Biochemist: The target is a type II toxin-antitoxin system VapC family toxin from Phascolarctobacterium.

Target sequence: MKLLLDTHILLWAITNDQELTETTKELILCADNDIYFSIISVWEVQLKHLAHPKALPIDGEQFASYCKDSGFKCLPLNCKPIFLLKKLRRKQESAPHKDPFDRLLICQALDENMLFITHDHLLNDYDVANVVSV

Starting minibinder: DDDDDDDDSSSGRRRRAIRNILRLLERIGPALKEIIRLIRRGDDGEEFQRLINQVVGFAFLIQRQVRRL

Computed backbone of the complex, before any changes:
């Protein structure tokens, strides 16, 4: 299966973070799964590193290099996922979700026919079939 | 290296897995040297713990590559 991992899961795999669940480890270890990381996640890591370098000592360049060396495939960004943002809807109108990185990652995974694997259970609130919270 | 990334045959996948194992080992080496330097001076603080966890993370990712051989 083609899996796009969210930024936190990618970081947790690289750093052996205790937040990485056993379910997620099994998804990553499964030989039939093709693991992707997005340029959007590289951008998110770079911004977080610049803002809080002690809390996240890995910069975007190191993050991208570690993902590539791990055999994760780089997913570049084109315009079509950006255009899909206007069609991305929540199942319930009451709960705002403010993270633009997550919304764009969902749309990118939709456009590429990938499952989006996320640590954030609130993302199940989107009216899409490709979000898997772990 | 980029041309090998496009080869979906079983031999192409094996070559990429071997390359990735070697690259991850090349990252573990310097991390281990720094871990040794820190522990020799009695520094088991945040940087030491971070480097230990990074080595374990890379080892986990090597395990993924071994399964693709």
């Amino acid at each position: 299966m083609k899996l796009l991992l969210d930024t936190h899961i990618l970081l947790w795999a690289i750093t052996n973070d205790q937040e990485l669940t056993e379910t997620t480890k099994e998804l990553i270890l499964c030989a039939d799964n093709d693991i992707y990381f997005s340029i959007i996640s590289v951008w998110e890591v770079q911004l977080k590193h610049l803002a809080h370098p002690k809390a996240l000592p890995i910069d975007g360049e190191q993050f991208a290099s570690y993902c590539k060396d791990s055999g994760f495939k780089c997913l570049p960004l084109n315009c079509k996922p950006i255009f899909l943002l206007k069609k991305l809807r929540r199942k319930q109108e009451s709960a705002p979700h403010k993270d633009p990185f997550d919304r764009l990652l969902i749309c990118q995974a939709l456009d590429e026919n990938m499952l989006f694997i996320t640590h954030d259970h609130l993302l199940n609130d989107y009216d899409v079939a490709n979000v898997v919270s772990v | 290296d980029d041309d090998d990334d496009d080869d979906d045959s079983s031999s192409g996948r094996r070559r990429r897995a071997i390359r990735n194992i070697l690259r991850l080992l090349e990252r573990i080496g310097p991390a281990l040297k720094e871990i040794i330097r820190l522990i020799r001076r009695g520094d088991d603080g945040e940087e030491f713990q971070r480097l230990i966890n990074q080595v374990v993370g890379f080892a986990f990712l090597i395990q993924r590559q071994v399964r693709r051989l």

Structural biologist: All the structures and binding effects we discuss are computed predictions, not measurements.

Biochemist: Consider R to H at binder position 50, in helix 3, where arginine rests against target P57. Does it raise, lower, or preserve binding?

Structural biologist: It roughly preserves predicted binding. Histidine touches target P57 and I58, and binder Q54 reaches target Y66, without evident benefit. The starting design stays.

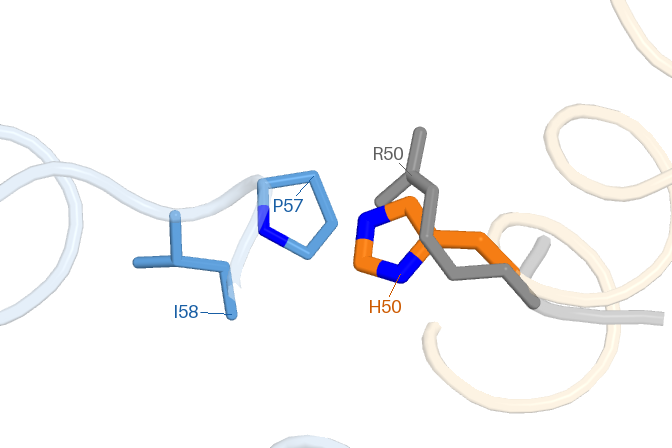
R to H at position 50 near target P57 and I58, with the old side chain gray, the new one orange and target residues blue. Dashes in these pictures mark polar contacts in a single prediction; the description keeps to bonds found in a majority of the models.

Biochemist: Binder R23, in helix 2, touches target D69, while binder F60, in helix 3, covers target K25, I28 and L29. With R to F at position 23 and F to Y at position 60, is binding less or more avid?

Structural biologist: Far less avid, by prediction. The variant has no reliable placement on the target, and this trial cannot separate the two substitutions.

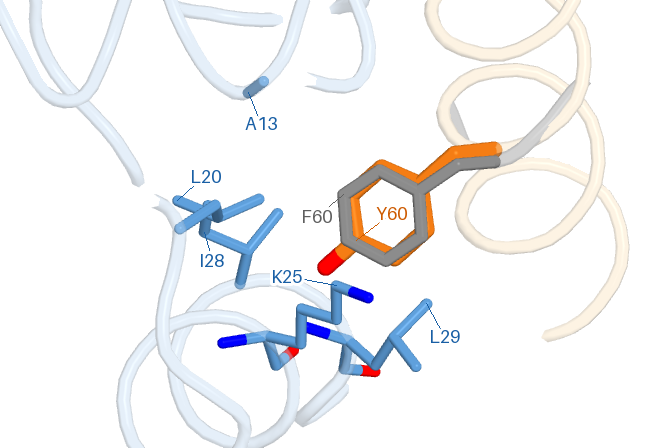
F to Y at position 60, overlaid on the earlier pose, near target K25, I28 and L29.

Biochemist: Binder L24 touches target D69 and S70, and binder L61 sits against target I14, S70 and F72. If I introduce L to K at position 24 and L to F at position 61, does binding go down?

Structural biologist: Yes, predicted binding drops sharply, leaving no trustworthy pose. Either the added charge or the added bulk could be responsible.

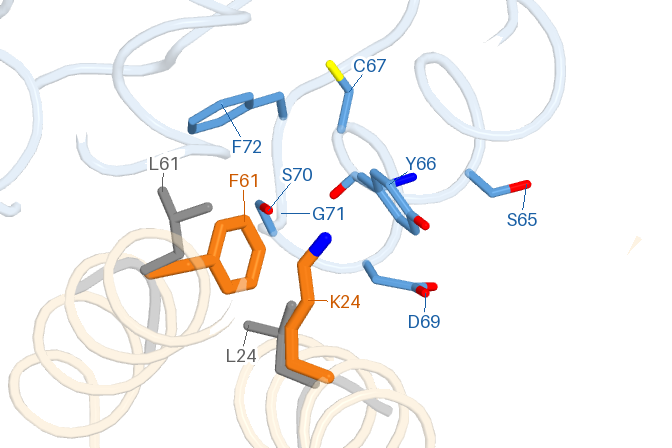
L to K at position 24 and L to F at position 61, overlaid on the earlier pose, near target D69, S70 and F72.

Biochemist: Does R to K at position 23, beside target D69, make this a better binder?

Structural biologist: No, it's predicted to be about the same, so arginine stays. Lysine still touches D69, and either positive side chain probably suits that acidic neighbor.

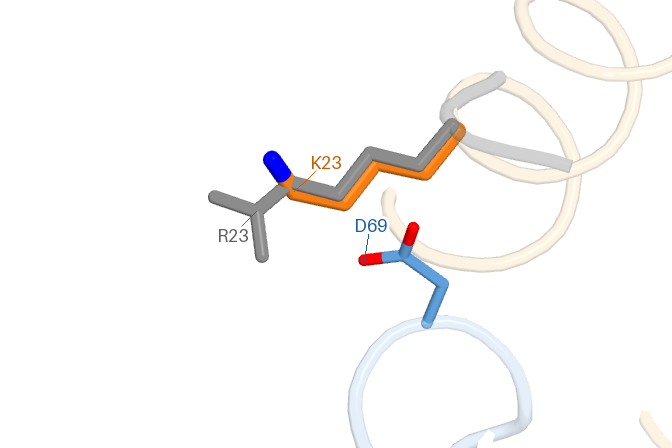
R to K at position 23 beside target D69.

Biochemist: In helix 3, binder R67 touches target L29, while binder R68 hydrogen-bonds to the backbone of target A31 and N33 and forms a salt bridge with D34. Consider R to L at position 67, R to I at position 68 and F to Y at position 60. What happens to binding?

Structural biologist: It falls steeply in the prediction, with no dependable pose. Isoleucine cannot make arginine's polar bonds, but that loss isn't isolated here.

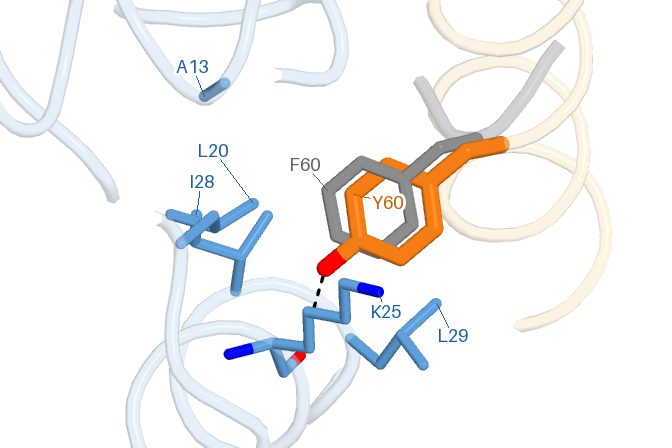
F to Y at position 60 near target A13, L20, K25, I28 and L29.

Biochemist: With only F to Y at position 60, against target K25, I28 and L29, does the variant bind less or more avidly?

Structural biologist: Far less avidly in the model, which cannot place it reliably. Tyrosine adds just a hydroxyl, perhaps costly to bury against this largely nonpolar patch. That could suffice to explain both earlier losses involving it.

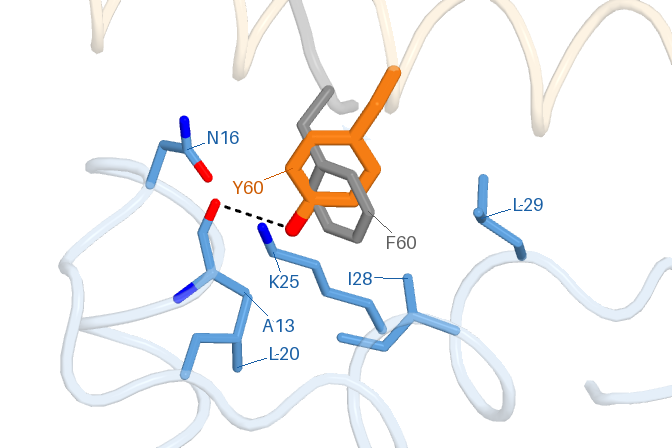
F to Y at position 60 near target N16, K25, I28 and L29.

Biochemist: Binder F58 leans on target Y66. If I introduce F to I at position 58, L to F at position 61 and R to M at position 68, does binding go down?

Structural biologist: Yes, it's predicted to drop. Binder I58 and M68 make no lasting contact, while F61 touches target A13, S70 and F72. Binder N53 gains a backbone hydrogen bond with target N16, but contacts made by binder R50, V56 and R64 disappear. The cost may be shared.

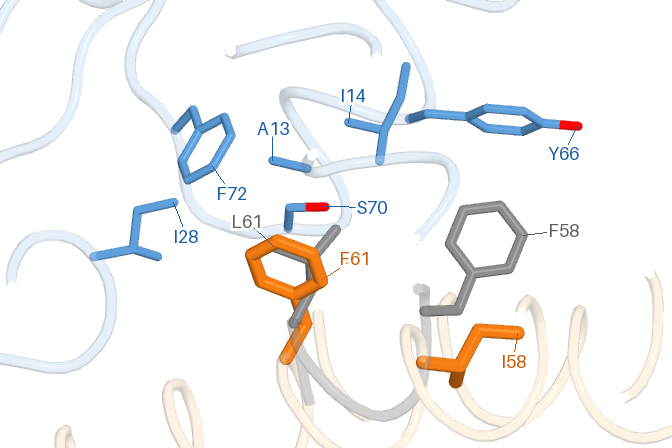
F to I at position 58 and L to F at position 61 near target A13, Y66 and F72.

Biochemist: Does L to F at position 61 alone, among target I14, S70 and F72, make a better binder?

Structural biologist: No, a far worse one by prediction, without a credible pose. The ring may be too bulky for leucine's space. The contacts don't explain why the preceding combination suffers less.

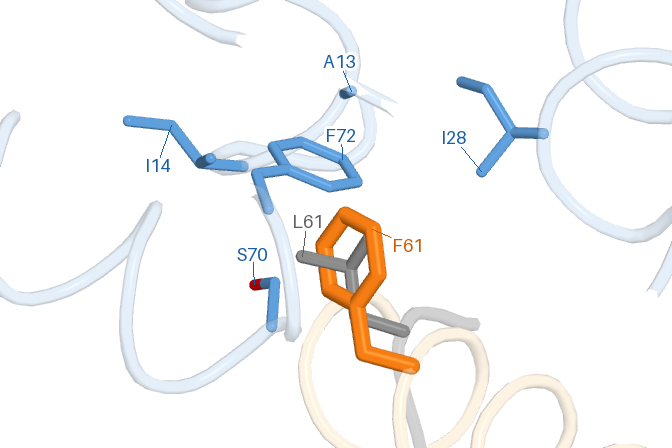
L to F at position 61 near target I14, S70 and F72.

Biochemist: Consider R to H at position 27, in helix 2, where arginine touches target Y66 and forms a salt bridge with D69. Does it raise, lower, or preserve binding?

Structural biologist: It raises predicted binding, giving the best design so far. Histidine touches both residues and hydrogen-bonds to D69, which now forms a salt bridge with binder R23. The compact ring may let both side chains engage that carboxylate.

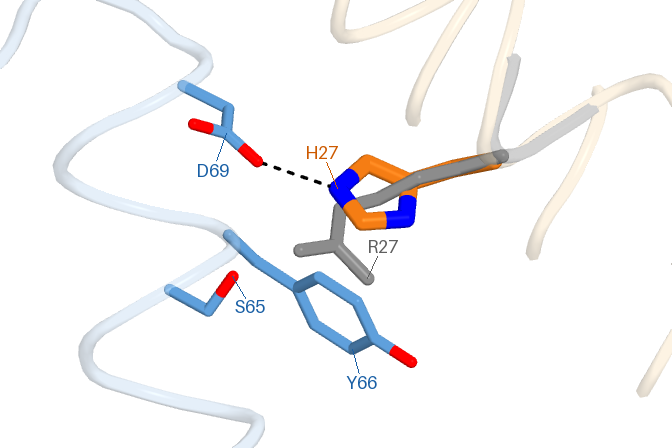
R to H at position 27 near target S65, Y66 and D69.

Biochemist: In that design, binder D2 has no stable contact, V56 touches target N16, and binder R64 hydrogen-bonds to the target backbone at I28, N33 and S70. With D to E at position 2, V to E at position 56 and R to F at position 64, is binding less or more avid?

Structural biologist: Less avid, the model suggests. Binder E2 stays unengaged, and E56 hydrogen-bonds to target N16. Binder F64 lies against target I28, I35, S70, G71 and F72, but cannot make arginine's hydrogen bonds, a possible cause.

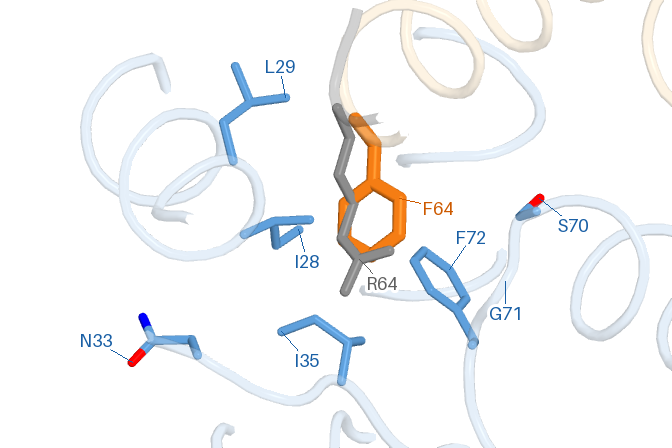
R to F at position 64 near target I28, N33, S70 and F72.

Biochemist: Binder L24 touches target D69 and S70, while binder Q54 grazes target I14, T15, I58 and Y66. If I introduce L to V at position 24 and Q to L at position 54, does binding go down?

Structural biologist: No, predicted binding holds about steady, and neither is kept. Valine retains target S70 but loses D69, leucine meets target I14, and binder N20 reaches target S70. Gains and losses may cancel.

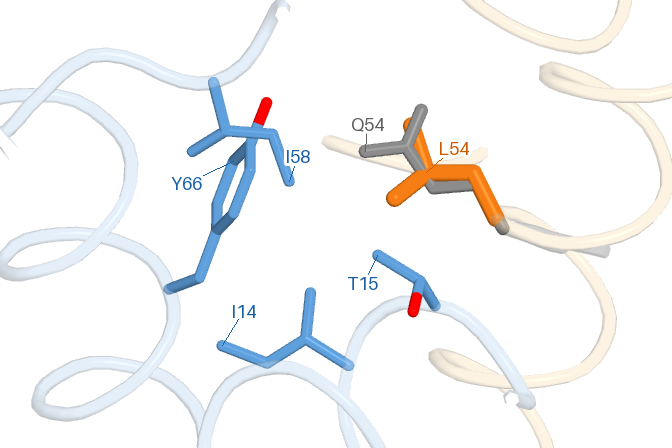
Q to L at position 54 near target I14, T15, I58 and Y66.

Biochemist: Does L to Y at position 24, against target D69 and S70, make a better binder?

Structural biologist: No, a much worse one in the prediction, with no convincing placement. Tyrosine probably needs more room than this site offers.

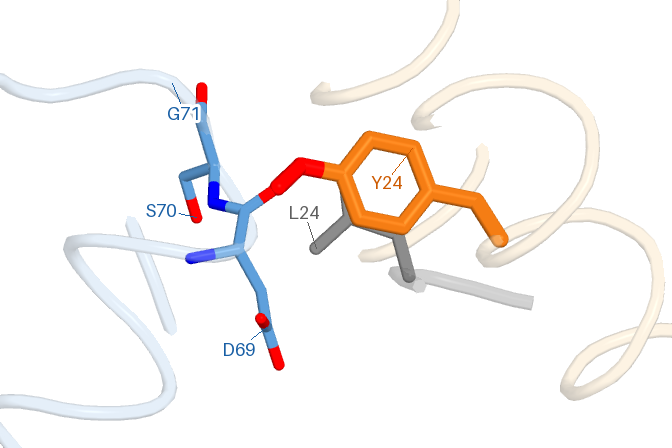
L to Y at position 24 near target D69, S70 and G71.

Biochemist: Consider F to Q at position 60 and Q to L at position 63, where both original residues touch target L29. Does that raise, lower, or preserve binding?

Structural biologist: It lowers predicted binding. Binder Q60 keeps only target L29, binder L63 and R67 lose their hold, and R64 loses target S70 and F72. Removing the ring plausibly loosens this stretch, though either substitution could contribute.

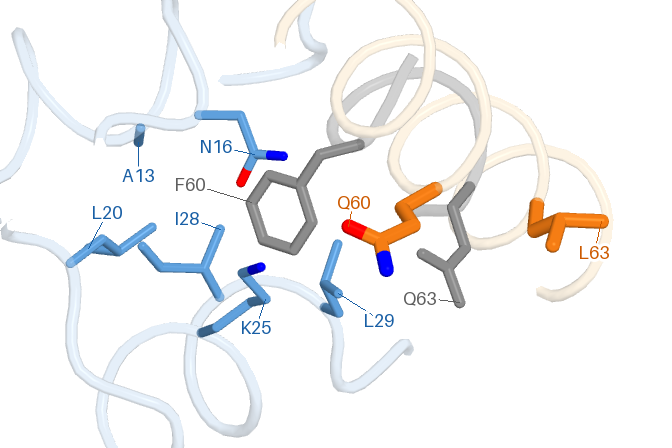
F to Q at position 60 and Q to L at position 63 near target K25, I28 and L29.

Biochemist: Binder N53 skims target I14, T15 and N16, while binder F60 and R64 share target I28 and L29. With N to T at position 53, F to V at position 60 and R to L at position 64, is binding less or more avid?

Structural biologist: Much less avid, as computed, and the pose is uncertain. Losing both the ring and arginine's hydrogen bonds is a likely explanation.

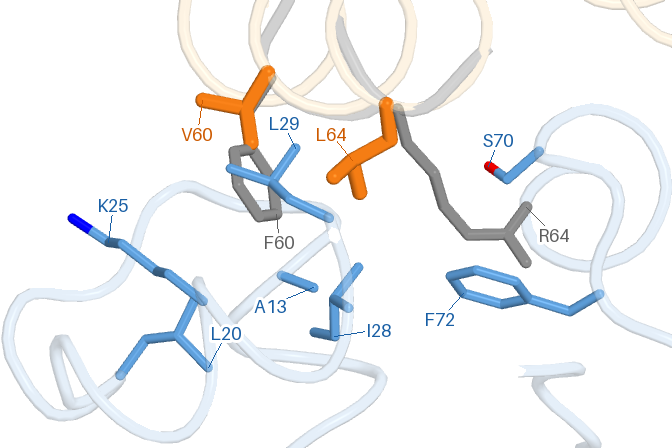
F to V at position 60 and R to L at position 64, overlaid on the earlier pose, near target I28, L29 and F72.

Biochemist: Binder A31, in helix 2, has no lasting contact, and Q54 only glancing ones. If I introduce A to K at position 31 and Q to L at position 54, does binding go down?

Structural biologist: No, predicted binding goes up, and both join H27 in the best design so far. Lysine brushes target Y66, and leucine settles against target I14. Nonpolar packing may help, but the same leucine brought no net gain alongside V24, so neither substitution earns sole credit.

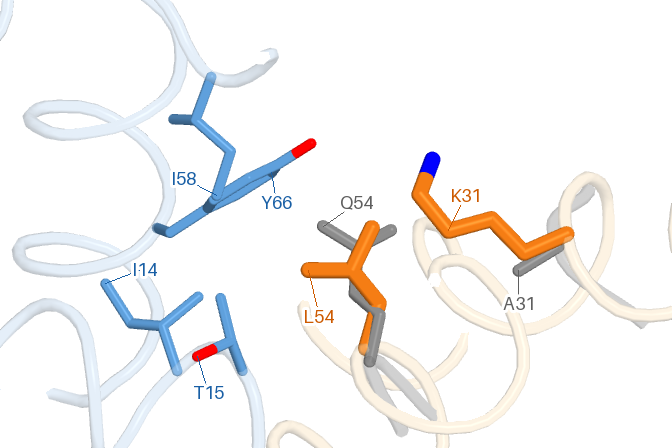
A to K at position 31 and Q to L at position 54 near target I14 and Y66.

Biochemist: Binder R64 now hydrogen-bonds to the backbone of target I28 and S70. Does R to F at position 64 alone make a better binder?

Structural biologist: No, a worse one by prediction. The ring touches target I28, I35, S70, G71 and F72, while binder R68 shifts its backbone bonding from target A31 to I28, L29 and C30. Apparently this cannot replace R64's hydrogen bonds.

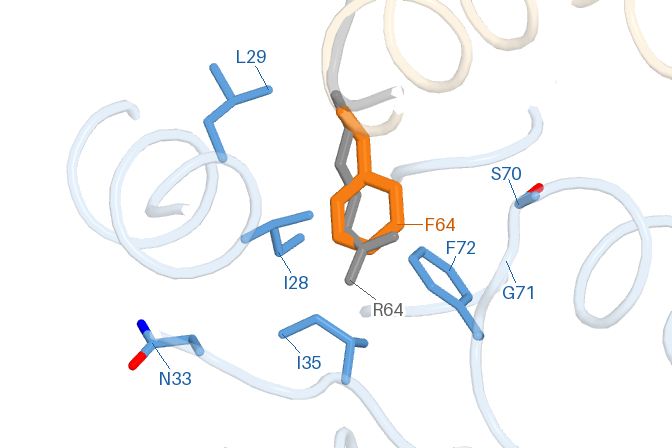
R to F at position 64 near target I28, I35, S70 and F72.

Biochemist: Consider V to L at position 56, which touches target N16, and R to A at position 67, which touches target L29. Does that raise, lower, or preserve binding?

Structural biologist: It roughly preserves modelled binding, and neither is adopted. Leucine keeps N16, while alanine scarcely reaches target L29 and A31, suggesting that binder R67 is peripheral.

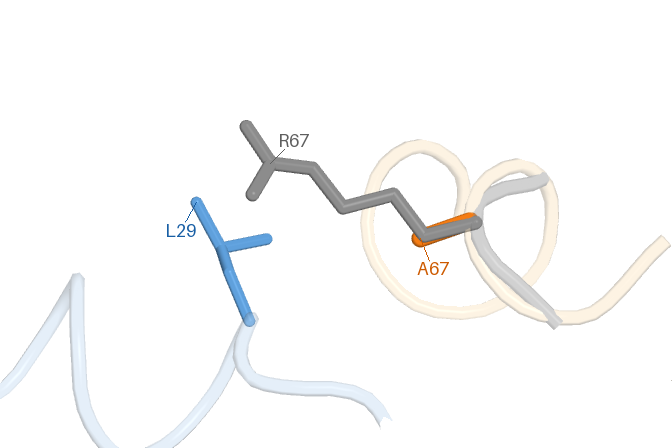
R to A at position 67 beside target L29.

Biochemist: Binder N20 and R23 contact target D69, and binder L54 touches target I14. With N to S at position 20, R to K at position 23 and L to M at position 54, is binding less or more avid?

Structural biologist: More avid in the prediction, so all three are kept. Serine hydrogen-bonds to D69's backbone, lysine retains the salt bridge, and methionine spans target T15, I58 and Y66. Binder K31 now hydrogen-bonds to target Y66, and binder F58 reaches target I14. Serine's bond or methionine's flexibility may help, but neither is isolated.

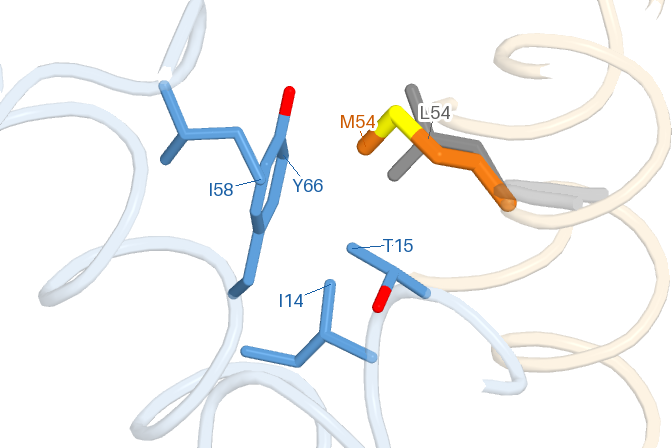
L to M at position 54 near target I14, T15, I58 and Y66.

Biochemist: Here binder R64 still bonds to the backbone of target I28 and S70. If I introduce R to F at position 64, does binding go down?

Structural biologist: Yes, predicted binding drops. The ring makes the same contacts as before, binder R68 shifts again, and K31 and F58 lose their new contacts. The missing backbone bonds remain the likely cause.

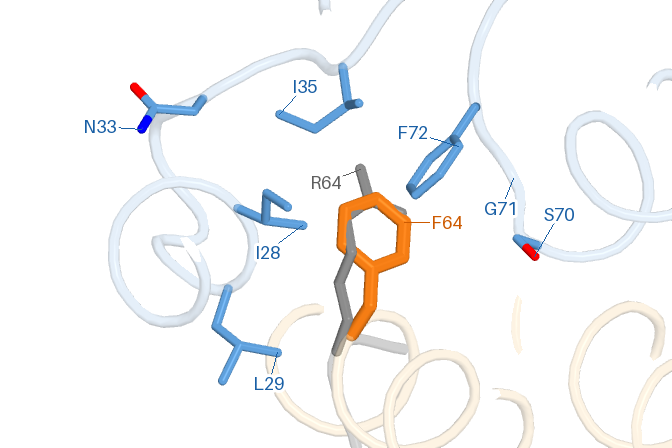
R to F at position 64 near target I28, S70, G71 and F72.

Biochemist: Which design is best overall?

Structural biologist: The one carrying S20, K23, H27, K31 and M54. It has a confidently modelled interface and is predicted to bind far better than the start.

Its sequence: DDDDDDDDSSSGRRRRAIRSILKLLEHIGPKLKEIIRLIRRGDDGEEFQRLINMVVGFAFLIQRQVRRL

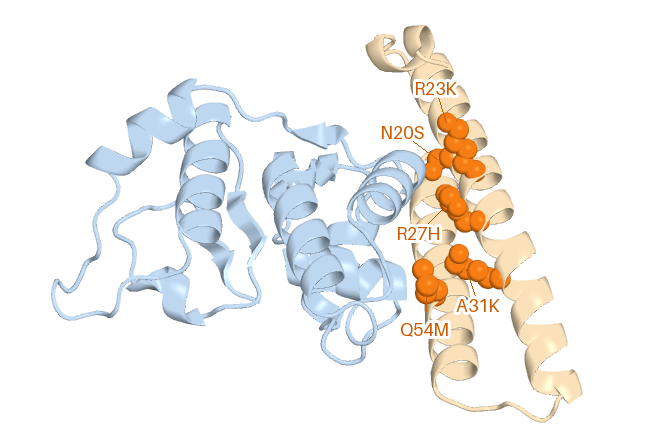
The whole final complex, with the target pale blue, the binder pale orange and side chains differing from the start as orange spheres.

Biochemist: What does this target want from a binder?

Structural biologist: On helix 3, the predictions favor closely fitted nonpolar side chains: phenylalanine at 60 against target I28 and L29, and leucine at 61 against target I14 and F72. They also favor arginine at 64 for bonding to the target backbone. Binder M54 and F58 add packing, and R68 pairs with target D34, though their individual contributions are unresolved.

On helix 2, they favor polar partners for target Y66 and D69: histidine at 27, a positive residue at 23, and possibly serine at 20 and lysine at 31. Position 24 appears to suit a modest aliphatic side chain, while 50, 56 and 67 look more tolerant.

The predictions argue most clearly against tyrosine at 24 or 60 and phenylalanine at 61 or 64.